# Minibinder variants against an Enterococcus DUF58 protein

The starting design was a 65-residue minibinder of helices and strands, with no reliably predicted position on its target, a DUF58 domain-containing protein from Enterococcus. All structures and binding effects described here were computed, not measured.

Target sequence, possibly a single domain: MILTNKPQEVQVLWQPKERGFHEALTVIFTAYDSLGLFRKRTRRELSFPVTVLPAFHKTQAETLQRVLEKKQQLNAYQKGLDFREHRSYRPGDSFNRIDWKLSAHSQEWLYREYEYQEEEYSPLLCFWGSPNLKFDHLLDLYFSLWHLRKEKQPELLILGDRIFHGKDPGYTYFASLNAGDEKTFLAHLKKQAKKQIVLFIPAHSPEVSEAVETLSKDRTVYLVYFAEKQIMIQEKDKVCSLPGGEWIDD

Starting binder: DELMQAQLGGLINLMRHIAERLPDKSVIFDPANLYILVEDPKGEEDKVMKAIEESVEEVYEELKQ

The two are predicted to dock like this:
């Protein structure tokens, strides 16, 4: 005869529905009486510290990156600037890396290329992290682009009211990121000297319009935002929609 | 490989570790409701709980990599 007071069924539940830190998972012990009319449940929690990141939408981030890069190339040509590719050290020079002659010559060449590339053509990724109903959706898109682009050196980022100058904010920062102070963000944004800015906004507003007008006097600003269910990219008066934006809503 | 899928993969790994420690029991993963079910008709609570605790610790150490 089976004792009805002993658990016969154990459930392990782990459903982190929200972005952030989660400390535990739940174990539920269920005992049934012999007739199956009643059940007794006992609940325990086990330490399981897990960090839930923003959603990563690889395909959409790749599409966004390609569209932005194409617009950047078109603007560079229209301004009469030749966009120079990053030049890695040529294979023929690698055998002489410790050679004084090669190092001295290569050092001068690398110095010029490095200054040109870092100062003028890398966009600043900015997240307008004010309170809004679409904060997590916009953050998912921003995080997805940042993650796709992080390689050897992190780009300069503005996240809410913080700036990361050549530093990686880390995945933990994105997990815990909350809406920040708009005034502090605007102060940081206006101080930036970068010539290209990708600005993720919650929506058009007088504050956004004023910031864009000021920044656009001497630099290129791309706005990224949601209009209904679509991801929009805007430069000045030109607006386009990103394919596949509806899957970000669900 | 998407980051959100890493969380689901962690639960699947947890199920695998529990099943390895409880070869005499039915261990079922319900992906629709995101839980693991262990059938324990003999009511061996302490054995099951210990297997779960050790499996959680193992998965946690793997996630820190």
């Amino acid at each position: 005869m089976i004792l009805t007071n002993k658990p016969q069924e154990v459930q392990v539940l782990w459903q982190p529905k929200e972005r952030g830190f989660h400390e535990a998972l739940t174990v539920i012990f269920t005992a049934y009486d012999s007739l199956g009319l009643f059940r007794k449940r006992t609940r325990r929690e086990l330490s399981f510290p897990v960090t839930v990141l923003p959603a990563f939408h690889k395909t959409q981030a790749e599409t966004l990156q390609r569209v932005l890069e194409k617009k950047q190339q078109l603007n560079a040509y229209q301004k009469g600037l030749d966009f120079r590719e990053h030049r890695s050290y040529r294979p023929g020079d690698s055998f002489n890396r410790i050679d004084w002659k090669l190092s001295a010559h290569s050092q001068e060449w690398l110095y010029r290329e490095y200054e040109y590339q870092e100062e003028e053509y890398s966009p600043l990724l900015c997240f307008w992290g004010s309170p809004n109903l679409k904060f997590d959706h916009l953050l998912d898109l921003y995080f997805s682009l940042w993650h796709l682009r992080k390689e050897k050196q992190p780009e300069l980022l503005i996240l809410g009211d913080r700036i990361f100058h050549g530093k990686d904010p880390g995945y933990t920062y994105f997990a815990s990121l909350n809406a920040g102070d708009e005034k502090t963000f605007l102060a940081h944004l206006k101080k930036q000297a970068k010539k290209q800015i990708v600005l993720f906004i919650p929506a058009h507003s007088p504050e956004v319009s004023e910031a864009v007008e000021t920044l656009s006097k001497d630099r290129t600003v791309y706005l990224v935002y949601f209009a209904e269910k679509q991801i929009m990219i805007q430069e000045k008066d030109k607006v386009c929609s990103l394919p596949g934006g509806e899957w970000i809503d669900d | 490989d998407e980051l959100m899928q890493a969380q689901l993969g962690g639960l699947i790994n947890l199920m695998r570790h529990i099943a390895e420690r409880l070869p005499d029991k039915s261990v079922i993963f319900d992906p629709a409701n995101l839980y693991i079910l262990v059938e324990d008709p003999k009511g061996e609570e302490d054995k099951v709980m210990k297997a779960i605790e050790e499996s959680v610790e193992e998965v946690y150490e793997e996630l820190k990599q």

Each candidate was made from, and compared with, the parent sequence, meaning the best design up to that point. Target residues are identified as such; all others belong to the binder.

## The two helices

Tyr60 to Ile, in helix 2, came out behind in the prediction. Neither version could be placed reliably on the target, so contacts offered no explanation.

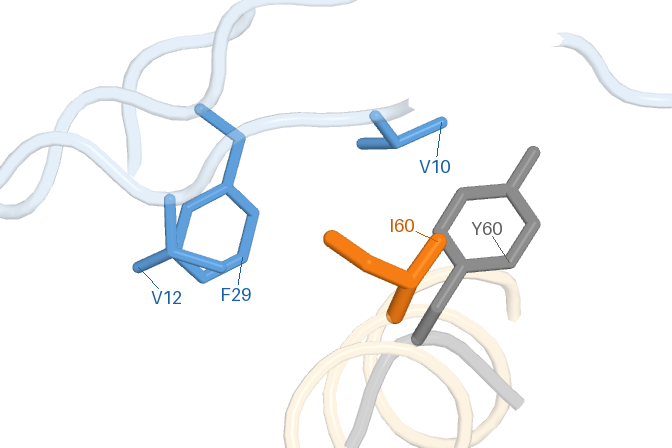
Tyr60 to Ile with target Val10, Val12 and Phe29, showing the old side chain in gray, the new in orange and the target's residues in blue. The close-ups each come from a single predicted structure, whose polar contacts are dashed; some don't hold up in repeat predictions, and the text doesn't count them.

Gln7 to Leu, in helix 1, was predicted to weaken binding. The mutation removed an amide capable of hydrogen bonding, but with both placements uncertain, no lost partner could be identified.

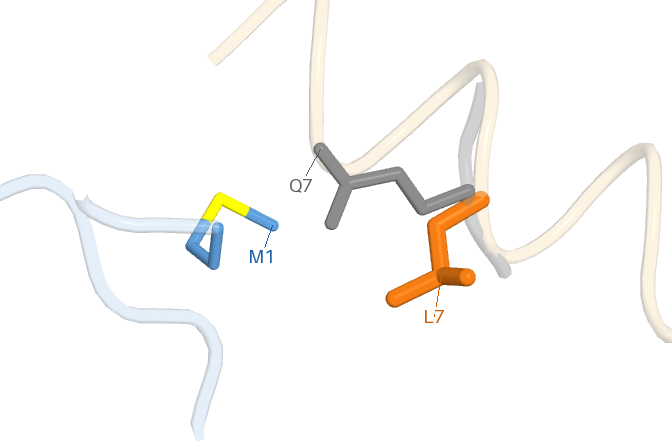
Gln7 to Leu with target Met1.

With Tyr60 to Lys, predicted affinity rose. The binder now adopted a defined position, with Lys60 hydrogen bonding to the backbone of target Ser47 and resting against target Pro49. A flexible chain ending in a donor probably suited this spot better than tyrosine or isoleucine. This candidate became the parent sequence.

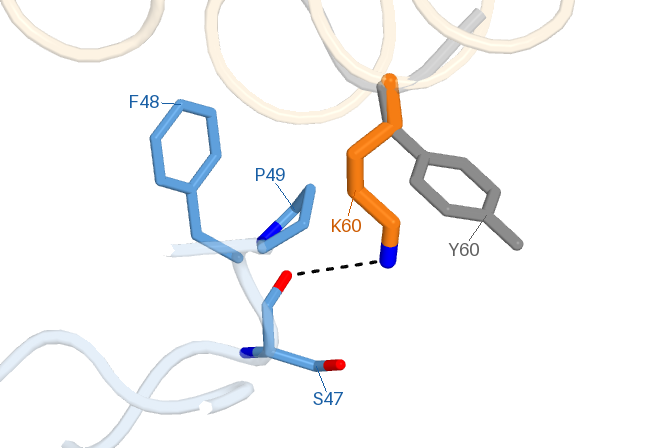
Tyr60 to Lys with target Ser47, Phe48 and Pro49.

Glu2 to Gln, in helix 1, made the modelled interaction much weaker. Glu2 had formed a salt bridge with target Lys150 and lain against target Tyr171, whereas the candidate had no dependable placement. Since glutamine is similar in size, the lost charge was the likely cause.

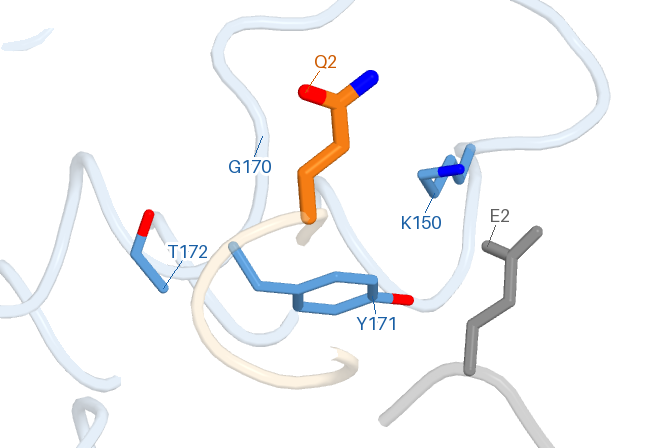
Glu2 to Gln with target Lys150 and Tyr171.

Met49 to Tyr, in helix 2, came out far behind in the prediction. Methionine had nestled among target Phe29, Arg44 and Leu46, and the docking became uncertain without it. A rigid ring may not have fitted where a flexible chain did.

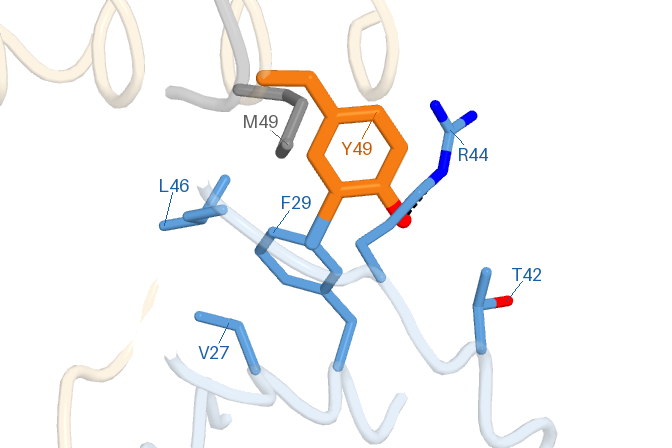
Met49 to Tyr with target Val27, Phe29, Arg44 and Leu46.

For Glu2 to Tyr, predicted affinity fell sharply, and no clear binding position remained. Like glutamine, tyrosine offered target Lys150 no negative charge, again suggesting that an acid mattered here.

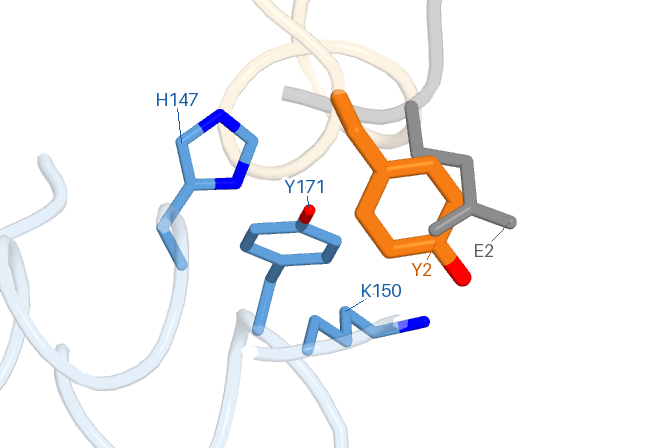
Glu2 to Tyr with target His147, Lys150 and Tyr171.

## The paired strand and the helical faces

Val38 to Ile and Asp40 to Tyr, both in strand 2, were together predicted to strengthen binding. Their backbone hydrogen bonds, to target Val10 and Gln8 respectively, persisted. Ile38 added packing against target Val10, while Tyr40 spread over target Gln8, Glu9, Val10 and Phe29.

The extra buried surface plausibly outweighed two costs: Glu39 approached the like-charged target Glu9, and Gln7 lost its hydrogen bond to the backbone of target Leu53. Neither mutation could be credited alone, and both were carried forward.

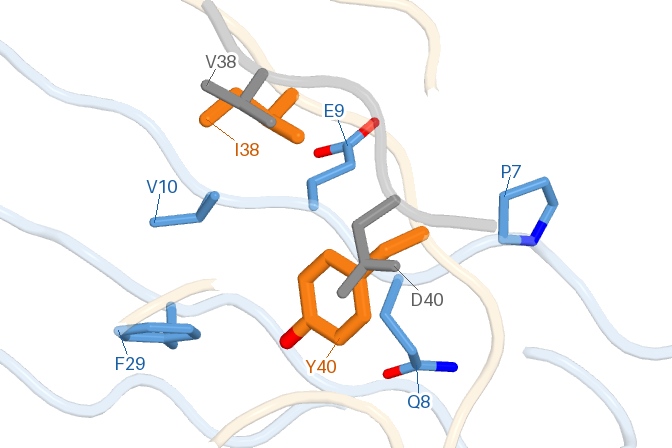
Val38 to Ile and Asp40 to Tyr with target Gln8, Glu9, Val10 and Phe29.

After Val59 to Leu, in helix 2, the modelled interaction got weaker. Both side chains touched target Phe48, but Leu8 lost contact with target Trp14. The longer residue may have nudged the binder out of its fit.

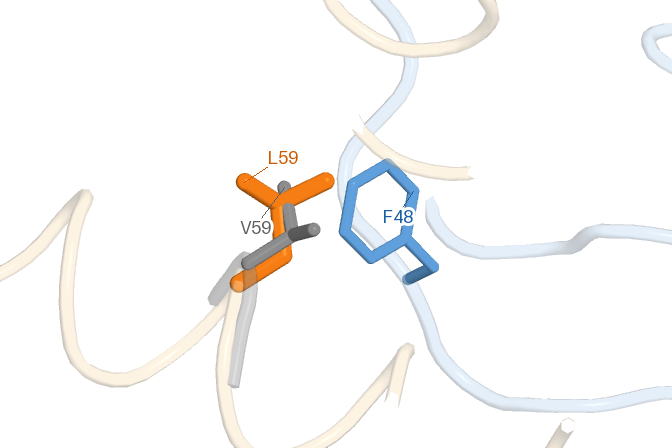
Val59 to Leu with target Phe48.

Leu14 to Tyr in helix 1, combined with Ile36 to Val in strand 2, was predicted to weaken binding greatly. Leu14 had only grazed target Val12 and Leu25, and the Ile36 backbone had paired with target Val12. The candidate could not be docked with confidence. Either mutation might have disturbed the binder's own packing, but the contacts did not settle this.

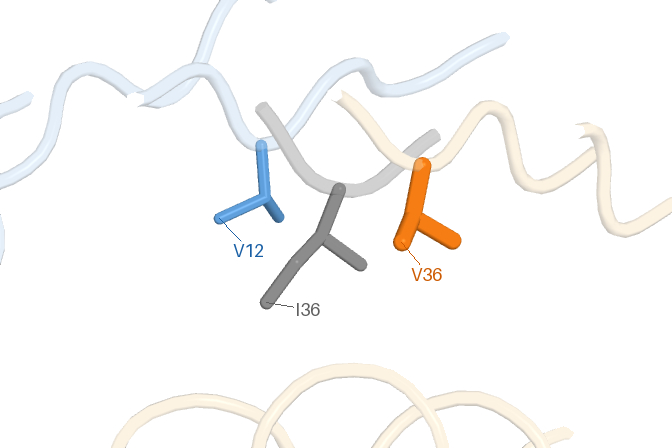
Ile36 to Val with target Val12.

Ile38 to Asn with Lys60 to Val came out far behind in the prediction, leaving the placement unresolved. Asparagine put a polar group where isoleucine had covered target Val10, and a valine side chain could not hydrogen bond to target Ser47. Either change could have been responsible.

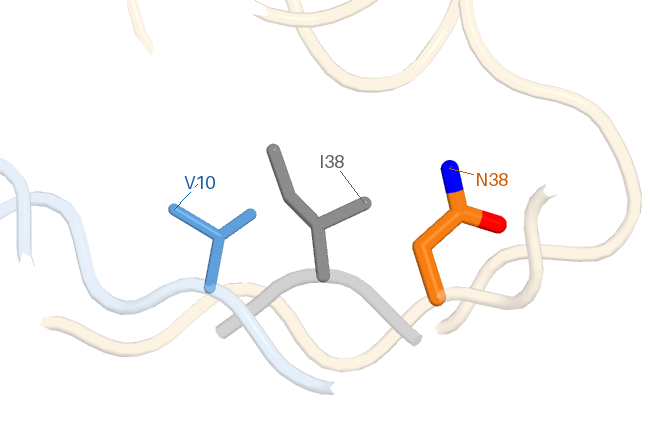
Ile38 to Asn with target Val10.

## Around target Phe48 and the strand edge

Gly10 to Asn, in helix 1, raised predicted affinity. Glycine had scarcely reached target Phe48; asparagine lay against that ring and hydrogen bonded to the backbone of target Pro49. Although Lys60 stopped touching target Phe48, filling the gap seemed to compensate. Asn10 joined the parent sequence.

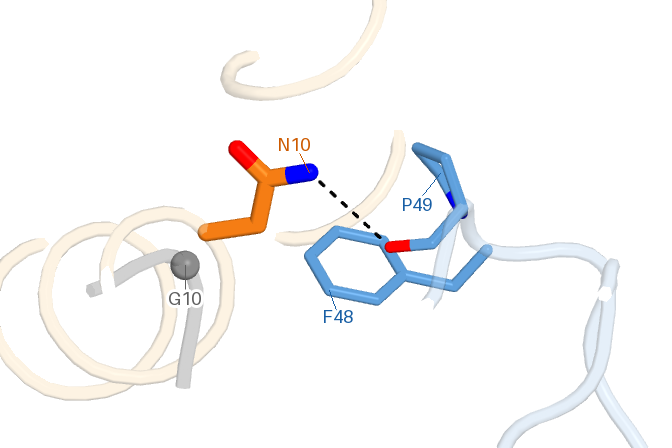
Gly10 to Asn with target Phe48 and Pro49.

With Tyr40 to Gly and Met49 to Gln, predicted affinity fell. The binder shifted, and the Gly40 backbone paired with target Thr30 and Tyr32 instead of target Gln8. Gln49 hydrogen bonded to target Arg44 but lacked methionine's contacts with target Phe29 and Leu46. Removing two side chains that had met target Phe29 may have loosened the original alignment.

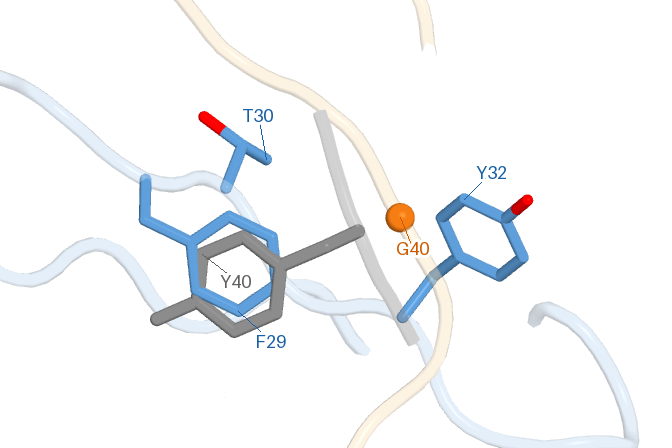
Tyr40 to Gly with target Phe29, Thr30 and Tyr32.

Lys42 to Gln, in a loop, together with Lys60 to Tyr gave a weaker modelled interaction. Here too the binder moved: residue 42 left target Gln8 to pair its backbone with target Tyr32, and Leu34 lost its pairing with target Trp14. Tyr60 still touched target Pro49 but made no bond to target Ser47. This fitted the earlier preference for lysine without isolating it.

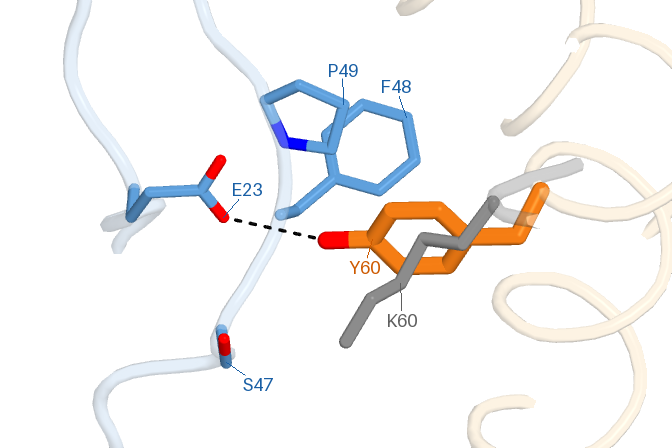
Lys60 to Tyr with target Ser47, Phe48 and Pro49.

The candidate carrying Asn10 to Tyr and Ile38 to Val came out behind in the prediction. Tyr10 stayed against target Phe48 but lacked the hydrogen bond to target Pro49, while Val38 kept both pairing and packing with target Val10. The missing bond, the larger ring or valine's smaller surface could each have contributed.

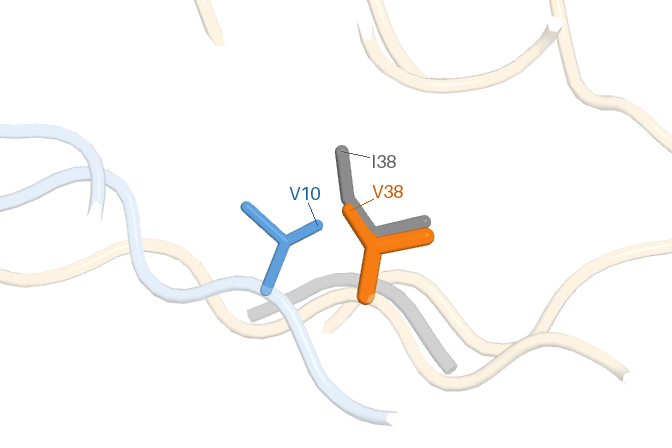
Ile38 to Val with target Val10.

Ile36 to Leu plus Val59 to Trp lowered predicted affinity steeply. The original residues had met target Val12 and Phe48 respectively, but the candidate had no trustworthy placement. Tryptophan may have crowded a site where even leucine was disfavored, and the loss of a beta-branched residue at position 36 may have unsettled the strand.

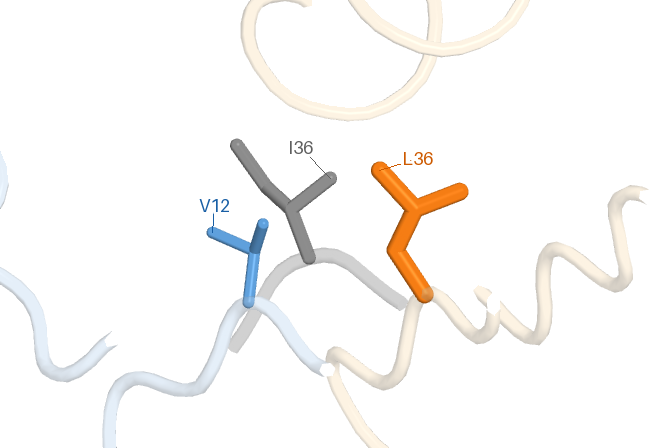
Ile36 to Leu with target Val12.

## The start of helix 1 and the target's aromatic residues

Leu3 to Gln with Gln7 to Met made the modelled interaction far weaker. Leu3 had sat among target Phe56, Phe143, His147 and Tyr171. Gln3 gained a hydrogen bond to the backbone of target Pro54, but both it and Glu2 lost touch with target Tyr171. Met7 kept the contact with target Leu53. Burying an amide in an aromatic pocket was a plausible cost, though Met7 could not be ruled out.

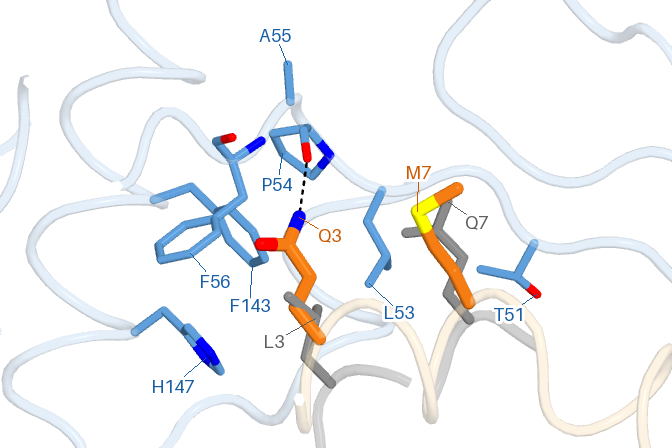
Leu3 to Gln and Gln7 to Met with target Leu53, Pro54, Phe56, Phe143 and His147.

Glu2 to Asp left predicted affinity essentially unchanged. Asp2 touched target Tyr171 and formed a salt bridge with target Lys150, which Glu2 was not making in this parent sequence. Either acid appeared to serve, and Glu2 was retained.

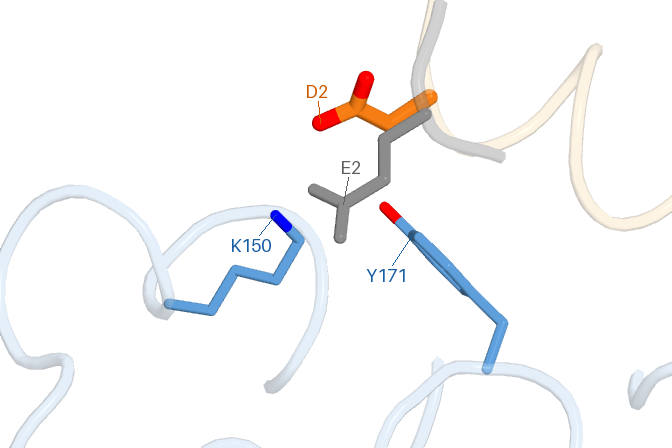
Glu2 to Asp with target Lys150 and Tyr171.

Leu8 to Phe in helix 1, with Val56 to Ala in helix 2, came out ahead in the prediction. Phe8 maintained the contact with target Trp14, now ring against ring, and Ala56 reached target Leu46 as well as target Phe48. Gln7 gained hydrogen bonds to the backbone of target Thr51 and Leu53, and Tyr35 met target Gln11, although Met49 left target Leu46 and Ile52 left target Val27. Together the mutations may have let the helices settle more snugly, and both were kept.

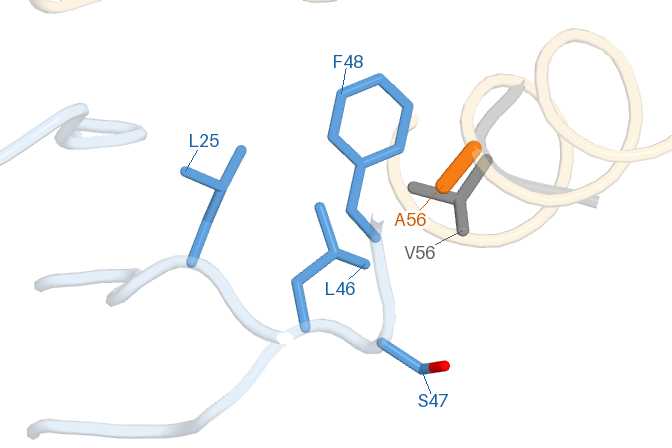
Val56 to Ala with target Leu25, Leu46 and Phe48.

## The whole interface

That candidate was the best overall, far ahead of the starting design in the prediction. It carried Phe8, Asn10, Ile38, Tyr40, Ala56 and Lys60.

Final binder: DELMQAQFGNLINLMRHIAERLPDKSVIFDPANLYILIEYPKGEEDKVMKAIEESAEEVKEELKQ

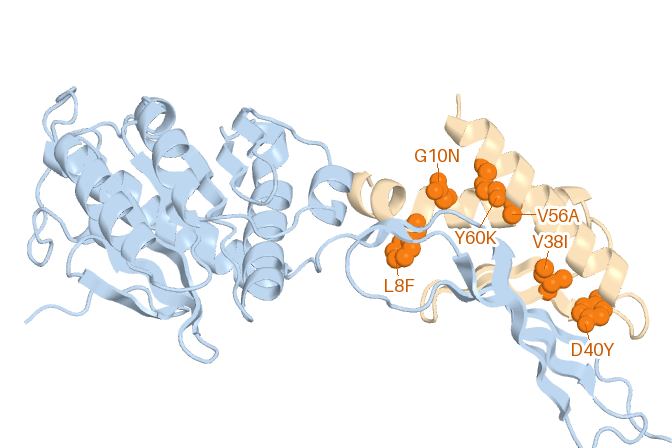
The final complex, with the target pale blue, the binder pale orange and side chains that differ from the start as orange spheres.

The predictions favored a binder strand whose positions 34, 36, 38 and 40 paired backbones with target Trp14, Val12, Val10 and Gln8, with isoleucine at 36 and 38 and tyrosine at 40 adding surface. On helix 1, they favored an acid at 2 near target Lys150, leucine at 3 in the aromatic pocket, glutamine at 7 for the target backbone, and asparagine at 10 against target Phe48. Helix 2 did best with flexible methionine at 49, compact valine at 59 and lysine at 60 reaching target Ser47. Phe8, against target Trp14, and the small Ala56 were supported only as a pair.

The predictions argued against neutral residues at 2, tyrosine at 49 and extra bulk at 59. Less certainly, because the mutations came in pairs, they also disfavored polar residues at 3 or 38 and removal of the ring at 40.